The starting design is an 80-residue minibinder that lays two helices against its target, a PIN family toxin from a toxin-antitoxin system of Pseudomonadota.

Target sequence: MRIVVDTNVFVSAALKDKSLPSIALHLTTQRAVLLKSVATEKQLLEVIARPYLASLIAAATSDWFKQLMAKAELVSITEKIAACRDTTDDKFLELAVNGHADFILTGDADLLVLNPFRGIPIVAPATFVQGASR

Starting binder sequence: QVLEEKTFSNFQLMLEFLIKAALKFGASVKGASFEKIIDKGKERVRVTLPLNDKGEVVVVKISPRMAKSLIKYIEFISEQ

Computed backbone of the complex, before any changes:
Amino acid sequence: MRIVVDTNVFVSAALKDKSLPSIALHLTTQRAVLLKSVATEKQLLEVIARPYLASLIAAATSDWFKQLMAKAELVSITEKIAACRDTTDDKFLELAVNGHADFILTGDADLLVLNPFRGIPIVAPATFVQGASR
Amino acid sequence: QVLEEKTFSNFQLMLEFLIKAALKFGASVKGASFEKIIDKGKERVRVTLPLNDKGEVVVVKISPRMAKSLIKYIEFISEQ
């Protein structure tokens, strides 16, 4: 199982422990290969380092995210994609296509509307987790 | 008895439909069964989700590719 996780899922998980994004991220890291690109890793590390967010995120959580990025499979981006309304989100589609992802996890409506993208399902964290209950 | 039957081309909407039905009846998407069908000359997969022991079900019809993704999802959530 190979999964792409939108940066905002990491941020949401960091800001609210035991939230649906947090549960989805934990489940993904326990049971799947997390994919990264140079661009998606850079974005995550820059976002969690912003002074405002760094003051709200526990140091242990930031260390955990750095460990997840160190363990993630690095994918080389050979095919560029321009499909999102917000072009800054195209990096997740690029990662998924070039990395042969099985799923993309995001709560972003602009990504969810593209579902499936070249046969790759795009799933909200809440939906992904709720199917596992019971 | 088929309480509801729908065709989907969006994976998130299909999965939400199945999960909502499962939660309402205390069932699980893990109980889904899969049958290849021909629907208007196209190969599709009929996914049947049992809701209870009384034979009530919901059904979705999806592409073979989407069905493979749903199977992968079910296997993933069934792992320990």
């Amino acid at each position: 199982m190979r999964i792409v996780v939108d940066t905002n899922v990491f941020v949401s998980a960091a800001l609210k422990d035991k939230s649906l994004p947090s549960i989805a991220l934990h489940l993904t890291t326990q049971r799947a290969v997390l994919l990264k690109s140079v661009a998606t890793e850079k974005q995550l590390l820059e976002v969690i380092a912003r002074p405002y967010l760094a003051s709200l995120i526990a140091a242990a959580t930031s260390d955990w995210f750095k460990q997840l990025m160190a363990k993630a499979e690095l994918v080389s981006i050979t095919e560029k994609i321009a499909a999102c309304r917000d072009t800054t989100d195209d990096k997740f589609l690029e990662l998924a296509v070039n990395g042969h992802a099985d799923f993309i996890l995001t709560g972003d409506a602009d990504l969810l509307v593209l579902n499936p993208f070249r046969g790759i399902p795009i799933v909200a964290p809440a939906t992904f987790v709720q199917g596992a209950s019971r | 008895q088929v309480l509801e039957e729908k065709t989907f081309s969006n994976f998130q909407l299909m999965l939400e439909f199945l999960i909502k039905a499962a939660l309402k009846f205390g069932a699980s998407v893990k109980g889904a069964s899969f049958e290849k069908i021909i629907d208007k000359g196209k190969e599709r997969v009929r996914v049947t989700l049992p809701l209870n022991d009384k034979g009530e079900v919901v059904v979705v019809k999806i592409s073979p590719r989407m069905a493979k993704s749903l199977i992968k999802y079910i296997e993933f959530i069934s792992e320990q």

None of these binders was made or tested, so all structures and binding effects are predictions.

From the binder's first helix, Phe11 rests on a nonpolar patch formed by target Phe103, Pro121 and Val123. Binder Gln12, Leu15 and Ile19 follow the target's C-terminal helix around Thr127. From the second helix, Tyr73 meets target Phe103, Phe128 and Gly131, while Phe76 lies against target Met1, Leu27, Arg31 and Phe128. Binder Lys72 forms a salt bridge with target Asp102.

## Trial 1: K30R and E79L

The loop mutations K30R and E79L are together predicted to improve binding. Binder Lys30 only grazes target Arg134, whereas Arg30 hydrogen-bonds to the backbone of target Ala132 and Arg134. Binder Glu79 scarcely reaches target Arg31, but Leu79 packs against it and makes a backbone hydrogen bond to it.

Arginine offers more hydrogen-bond donors than lysine, and leucine can lie along an arginine's hydrocarbon stem, so either mutation could be responsible. Both are carried forward in the running best.

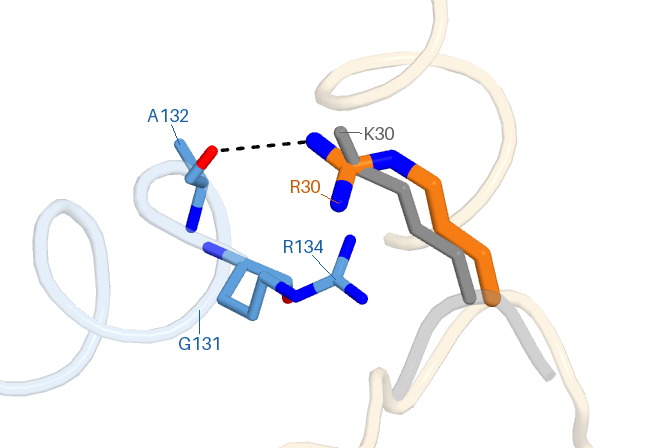
K30R beside target Gly131, Ala132 and Arg134, with the old side chain in gray, the new one in orange and target residues in blue. Each close-up shows one of several predicted models, with close polar atoms joined by dashes; the description keeps to bonds found in a majority of the models.

## Trial 2: F11L and I77Y

With F11L in the first helix and I77Y in the second, the design is far less likely to bind, by the model. In the running best, Phe11 covers the patch around target Pro121, and Ile77 sits against target Gly131 and Ala132. The variant cannot be placed reliably on the target. Leucine may cover too little, or tyrosine may crowd a close fit, but this pair cannot separate the two effects. Neither is kept.

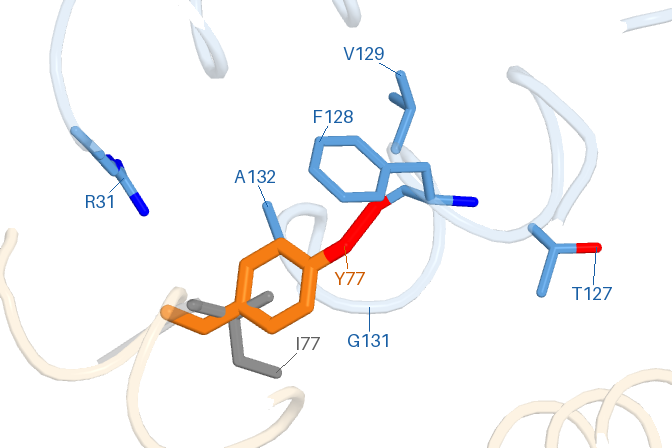
I77Y among target residues including Arg31, Phe128, Gly131 and Ala132.

## Trial 3: R65V and S69W

R65V and S69W, both in the second helix, are predicted to impair binding. Binder Arg65 hydrogen-bonds to the backbone of target Arg118 and touches Gly119, while the short Val65 makes no lasting contact. Trp69 retains serine's contact with target Pro121 and adds packing and a hydrogen bond at target Gly119.

Elsewhere, binder Asn10, Gln12 and Arg30 lose contacts, suggesting that the local gain comes with a shift across the interface. The pair is dropped.

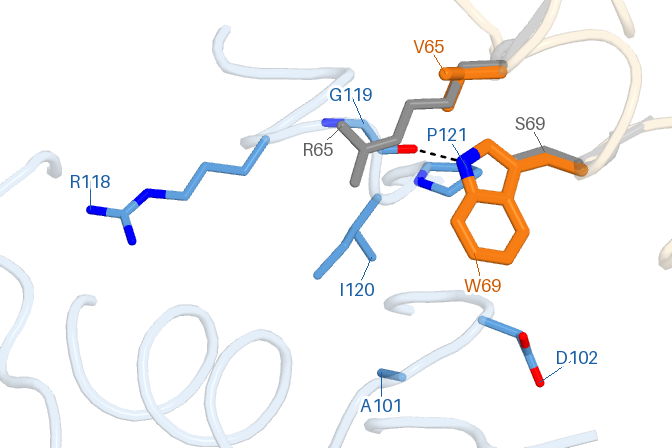
R65V and S69W near target Asp102, Arg118, Gly119 and Pro121.

## Trial 4: F11L

On its own, F11L is predicted to impair binding severely. The binder loses the ring that spans target Phe103, Pro121 and Val123, and no dependable bound arrangement emerges. Leucine is also hydrophobic, so this patch probably requires a particular shape as well. F11L could account for the result of trial 2, which leaves the effect of I77Y unknown. The binder keeps Phe11.

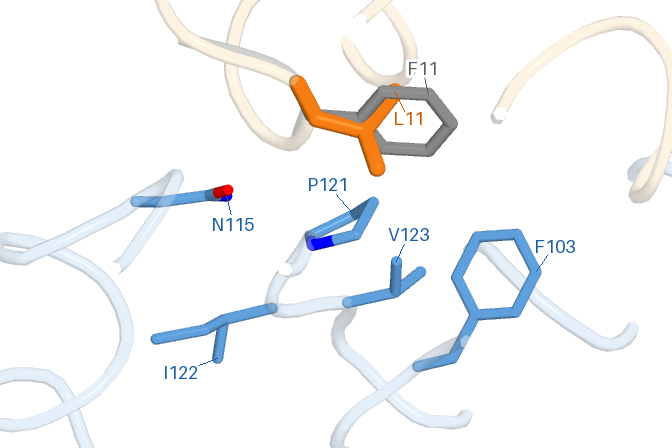
F11L, overlaid on the earlier design's pose, with target Phe103, Pro121 and Val123.

## Trial 5: G26M

The loop mutation G26M makes the design less likely to bind, by the model. Gly26 hardly meets target Arg134, whereas Met26 packs on it and forms a hydrogen bond between the backbones. Binder Phe25, Lys72 and Phe76 also gain packing, but Asn10, Gln12 and Ile19 lose theirs on target Asn115, Leu112 and Thr127, respectively. The new contacts apparently do not repay the losses along the first helix, and the glycine stays.

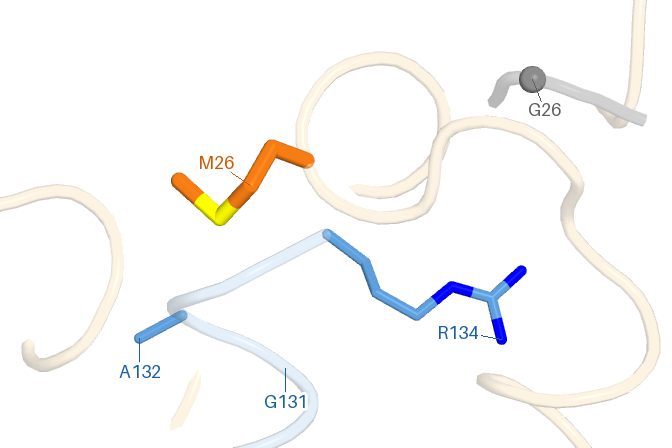
G26M near target Gly131, Ala132 and Arg134, with the old binder overlaid on the new pose.

## Trial 6: I77V

Shortening a second-helix side chain by one carbon, I77V is predicted to impair binding. Valine still touches target Gly131 and Ala132, but the position's backbone hydrogen bond to target Arg31 disappears, as does the bond from binder Arg30 to target Ala132. Isoleucine's extra bulk may set the spacing these bonds need, and it is retained.

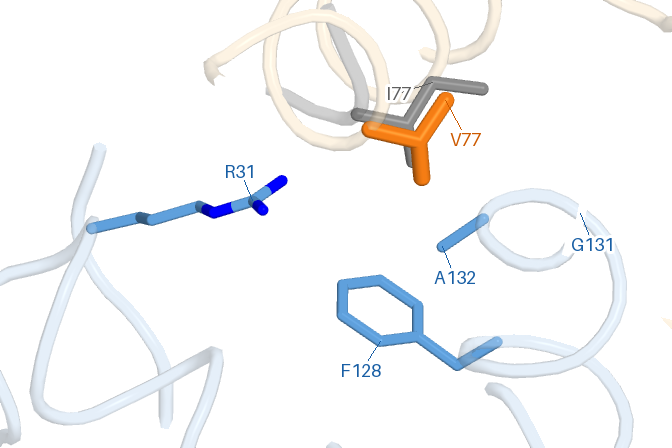
I77V with target Arg31, Phe128, Gly131 and Ala132.

## Trial 7: F11W

F11W enlarges the ring on the first helix, and the model rates the design much less likely to bind. Where phenylalanine fits against target Phe103, Pro121 and Val123, tryptophan yields no trustworthy placement. Aromatic character alone seems insufficient, perhaps because the fused rings are too large for the site. The running best is unchanged.

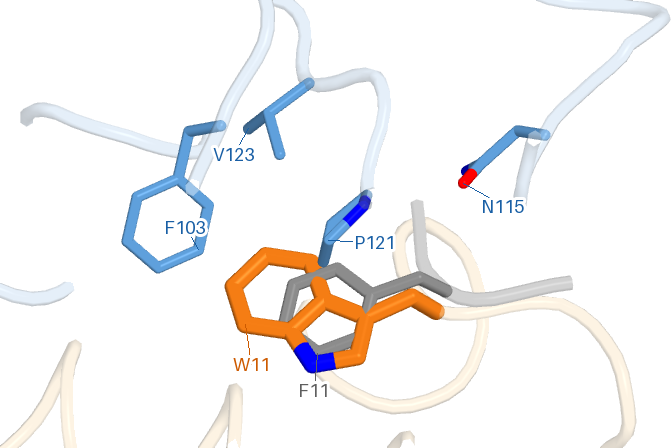
F11W facing target Phe103, Asn115, Pro121 and Val123.

## Trial 8: F11I and I19N

Combining F11I and I19N in the first helix is predicted to impair binding. Ile11 holds on to target Phe103 and Pro121 but misses Val123, which binder Leu15 now touches. Asn19 stays against target Gln130, trading isoleucine's packing on Thr127 and Gly131 for a hydrogen bond to the Thr127 backbone. Binder Met66 and Tyr73 also lose some packing.

Reduced nonpolar coverage is a plausible cause, although the setback is smaller than with F11L alone. Neither mutation is adopted.

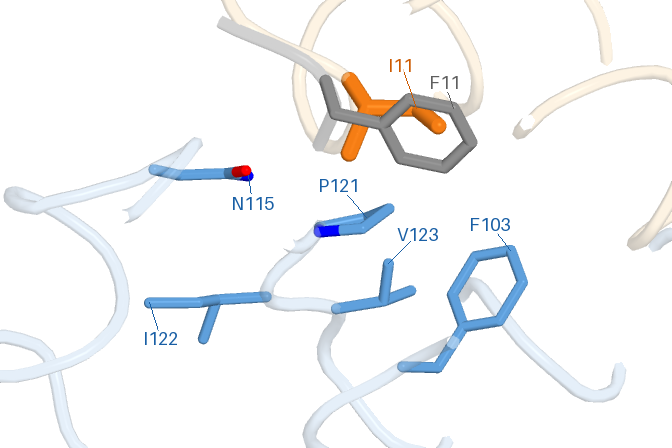
F11I next to target Phe103, Pro121 and Val123.

## Trial 9: L23Y and K72P

L23Y in the first helix and K72P in the second leave the design far less likely to bind, by the model. Binder Leu23 only skims target Ser133 and Arg134, while Lys72 pairs with target Asp102. The variant's position on the target is uncertain. Proline cannot form the salt bridge and lacks the backbone amide hydrogen that a helix uses, making it a natural suspect, but the tyrosine may contribute. Both are discarded.

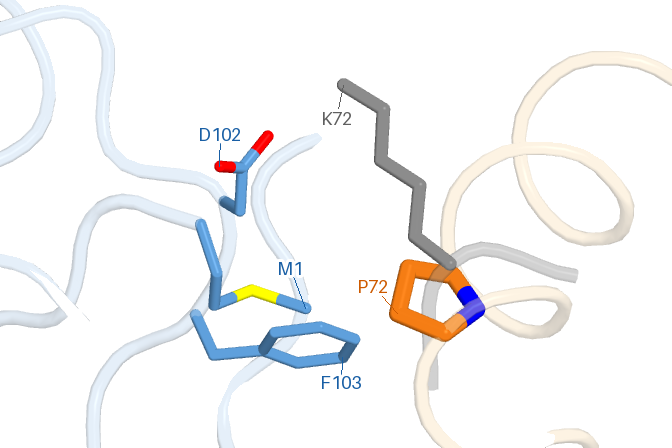
K72P, overlaid on the earlier design's pose, with target Met1, Asp102 and Phe103.

## Trial 10: F25H and V57G

F25H in the first helix and V57G in the fourth strand make the design more likely to bind, by the model. Neither position holds a steady contact with the target before or after, so the contacts do not explain the gain. Both mutations reduce hydrophobicity and might act through the binder's own fold. They join the running best together.

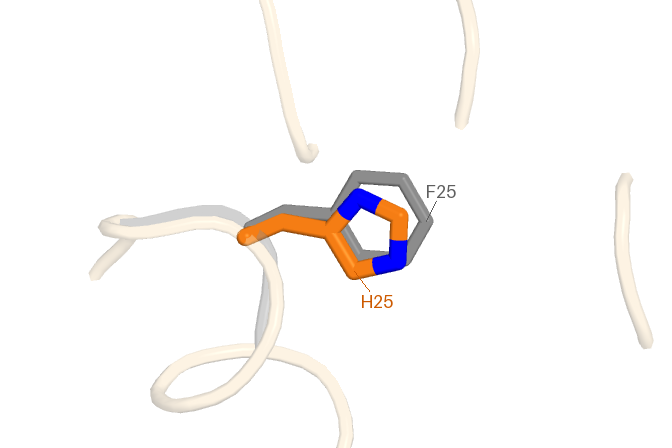
F25H, with no target residue near enough to be drawn.

## Trial 11: I19V

I19V trims one carbon from a first-helix side chain and is predicted to improve binding. Val19 keeps target Gln130 and Gly131 but releases Thr127. Binder Leu23 now packs on target Gln130, while Tyr73 loses a hydrogen bond to the backbone of target Gly131. A slightly smaller nonpolar residue may let the next turn of the helix settle closer. The mutation is carried forward.

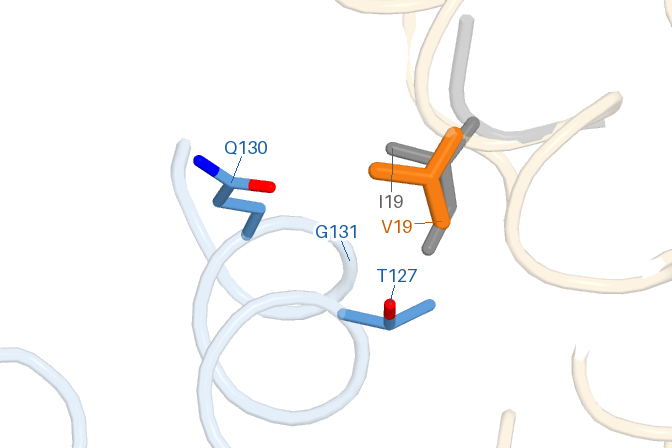
I19V against target Thr127, Gln130 and Gly131.

## Trial 12: F11Y and F76Y

F11Y and F76Y add a hydroxyl to a ring on each helix and are predicted to impair binding greatly. In the running best, Phe11 covers the patch around target Pro121, and Phe76 nestles among target Met1, Ile3, Leu27, Arg31 and Phe128. No convincing complex results for the variant. Burying a hydroxyl without a partner could be costly at either largely nonpolar site, and both phenylalanines remain.

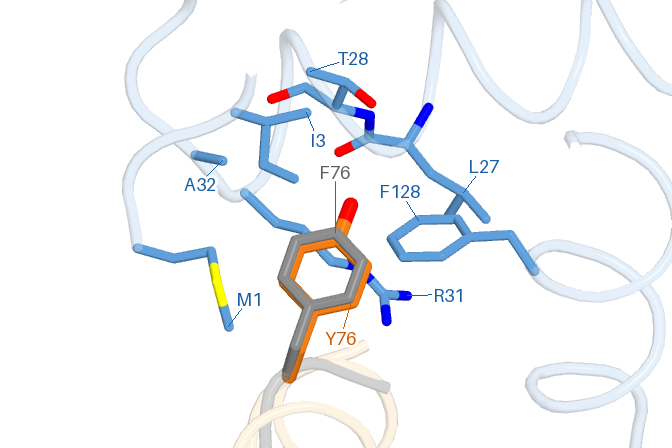
F76Y, overlaid on the earlier design's pose, among target Met1, Ile3, Leu27, Arg31 and Phe128.

## Trial 13: V19A

After V19A, a further shortening in the first helix, the design is less likely to bind, by the model. Ala19 reaches target Gln130 but not Gly131, and binder Leu23 loses its packing on target Gln130. With isoleucine and alanine both behind valine, the position appears to favor an intermediate size. The running best keeps Val19.

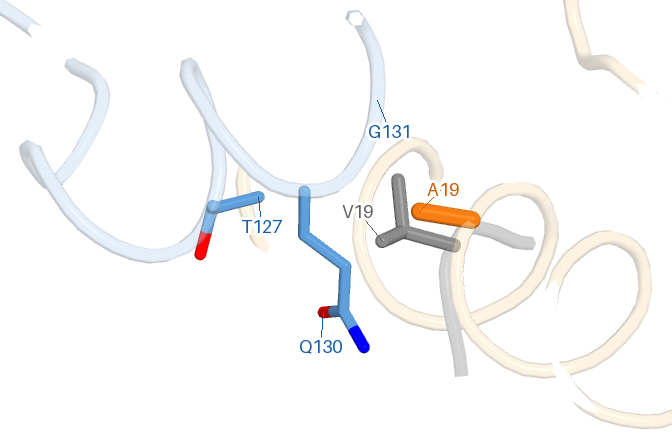
V19A alongside target Thr127, Gln130 and Gly131.

## Trial 14: F11L and R65Y

Pairing F11L in the first helix with R65Y in the second is predicted to impair binding sharply. Leu11 touches target Pro121 but loses Phe103 and Val123, supporting the idea that leucine underfills the patch, even though binder Leu15 picks up target Val123. Tyr65 keeps arginine's packing on target Gly119 and adds a hydrogen bond to that backbone, while binder Ser69 leaves target Pro121. R65Y does not rescue F11L, and neither is kept.

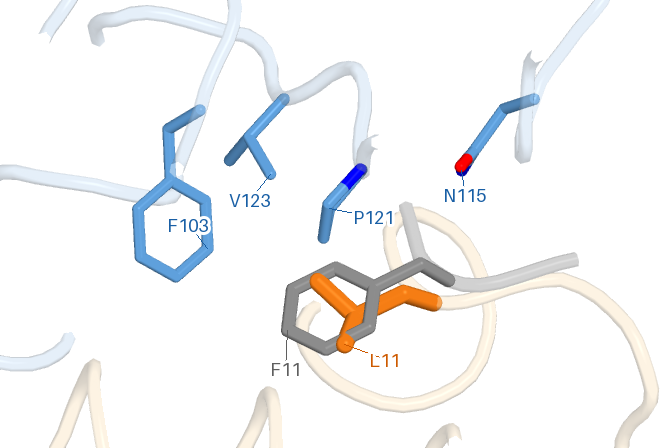
F11L with target Phe103, Asn115, Pro121 and Val123.

## Trial 15: V29K and F76N

The model finds a design with V29K in a loop and F76N in the second helix much less likely to bind. Binder Val29 merely brushes target Gly131, whereas Phe76 fills the hydrophobic site around target Leu27 and Phe128. The variant has no reliable docking arrangement. Exchanging that ring for a small polar amide is the likelier cause, although it is not tested alone. The running best stands.

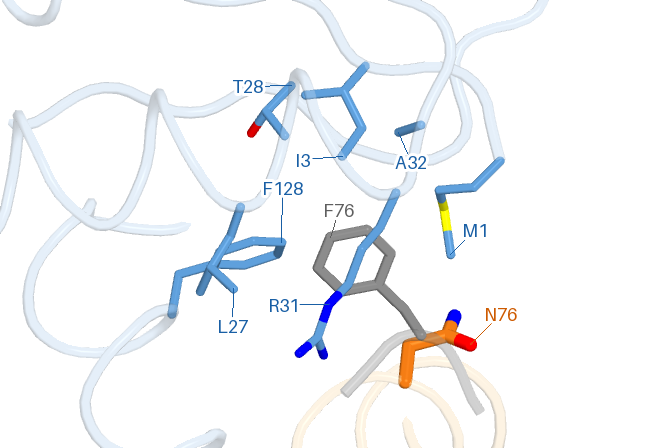
F76N, overlaid on the earlier design's pose, near target Met1, Ile3, Leu27, Arg31 and Phe128.

## Trial 16: Q12Y and L79Y

Q12Y in the first helix and L79Y in the terminal loop are predicted to impair binding strongly. Binder Gln12 hydrogen-bonds to target Thr127 and the backbone of Ala124. Tyr12 preserves the packing on target Leu112, Ala124 and Thr127 and adds Val123, but loses those bonds. Tyr79 lies on target Arg31, as leucine does. This points to the lost hydrogen bonds without clearing L79Y, and both mutations are set aside.

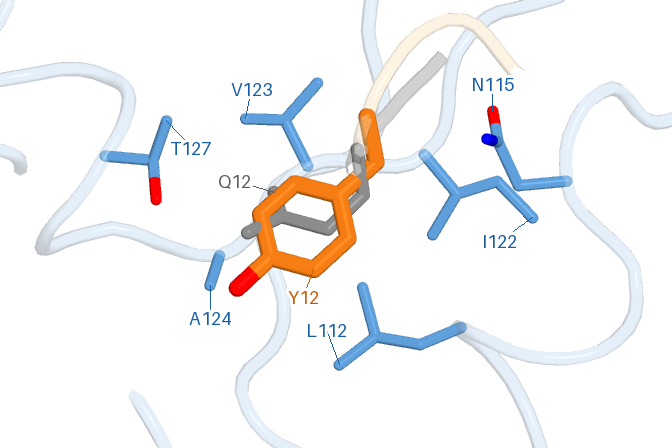
Q12Y near target Leu112, Val123, Ala124 and Thr127.

## Trial 17: F11T and I77T

With a threonine placed in each helix by F11T and I77T, the design is far less likely to bind, by the model. The binder gives up the ring over target Pro121 and the isoleucine against target Ala132, and its placement becomes unreliable. Threonine is smaller and more polar than either, and both positions have already fared poorly with smaller residues, so both mutations may contribute. Neither goes forward.

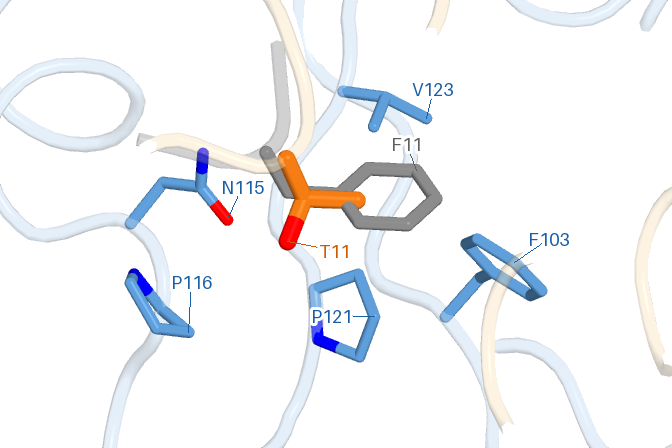
F11T beside target Phe103, Pro116, Pro121 and Val123.

## Trial 18: L23M

L23M, in the first helix, leaves predicted binding essentially unchanged. Methionine packs on target Gln130 just as leucine does, suggesting that this peripheral contact accepts either a branched or a linear nonpolar chain. The running best retains Leu23.

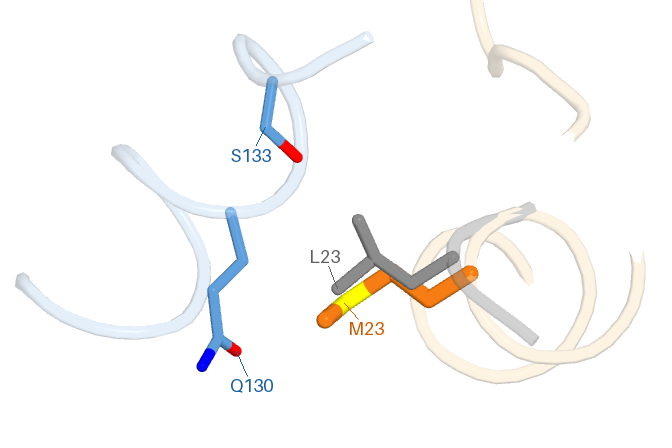
L23M near target Gln130 and Ser133.

## Trial 19: Y73L

The second-helix mutation Y73L is predicted to impair binding severely. Binder Tyr73 packs on target Phe103, Phe128 and Gly131 and hydrogen-bonds to the backbone of target Phe128 and Ala132. With leucine, the model cannot settle on a bound position. The ring and hydroxyl are removed together, so either or both may matter. The tyrosine stays.

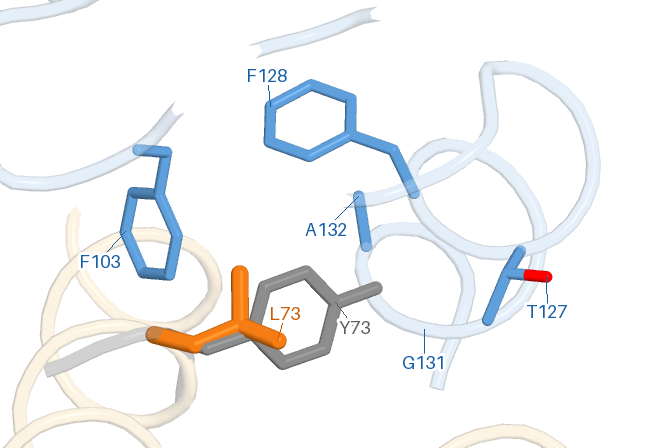
Y73L among target Phe103, Phe128, Gly131 and Ala132.

## The resulting design

The best design overall comes from trial 11 and carries I19V, F25H, K30R, V57G and E79L. By the model, it is far more likely to bind than the starting design, and its interface is predicted with confidence.

Final binder sequence: QVLEEKTFSNFQLMLEFLVKAALKHGASVRGASFEKIIDKGKERVRVTLPLNDKGEGVVVKISPRMAKSLIKYIEFISLQ

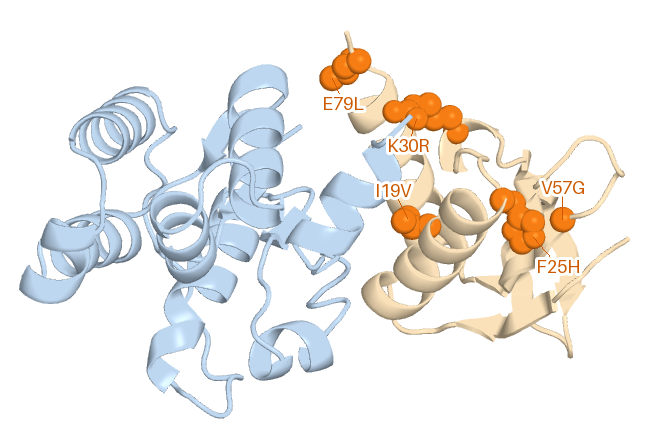
The whole final complex, with the target in pale blue, the binder in pale orange and side chains that differ from the start as orange spheres.

The predictions favor a binder anchored by aromatic residues: Phe11 on target Phe103, Pro121 and Val123; Tyr73 against target Phe103 and the C-terminal helix; and Phe76 in the site around target Leu27 and Phe128. Single mutations support the first two, while the case for Phe76 rests on its contacts and on paired mutations.

Around these anchors, the model prefers closely sized nonpolar residues, valine at binder position 19 and isoleucine at 77, while position 23 accepts leucine or methionine. Paired mutations suggest keeping binder Gln12 for its hydrogen bonds and Lys72 opposite target Asp102. Binder Arg30 and Leu79 are favored as a pair at the rim, as are His25 and Gly57, for reasons the contacts do not reveal.

The predictions argue against resizing the aromatic anchors or making them more polar, and probably against proline in the second helix. They also caution against bulky additions that gain a local contact while giving up established packing or hydrogen bonds.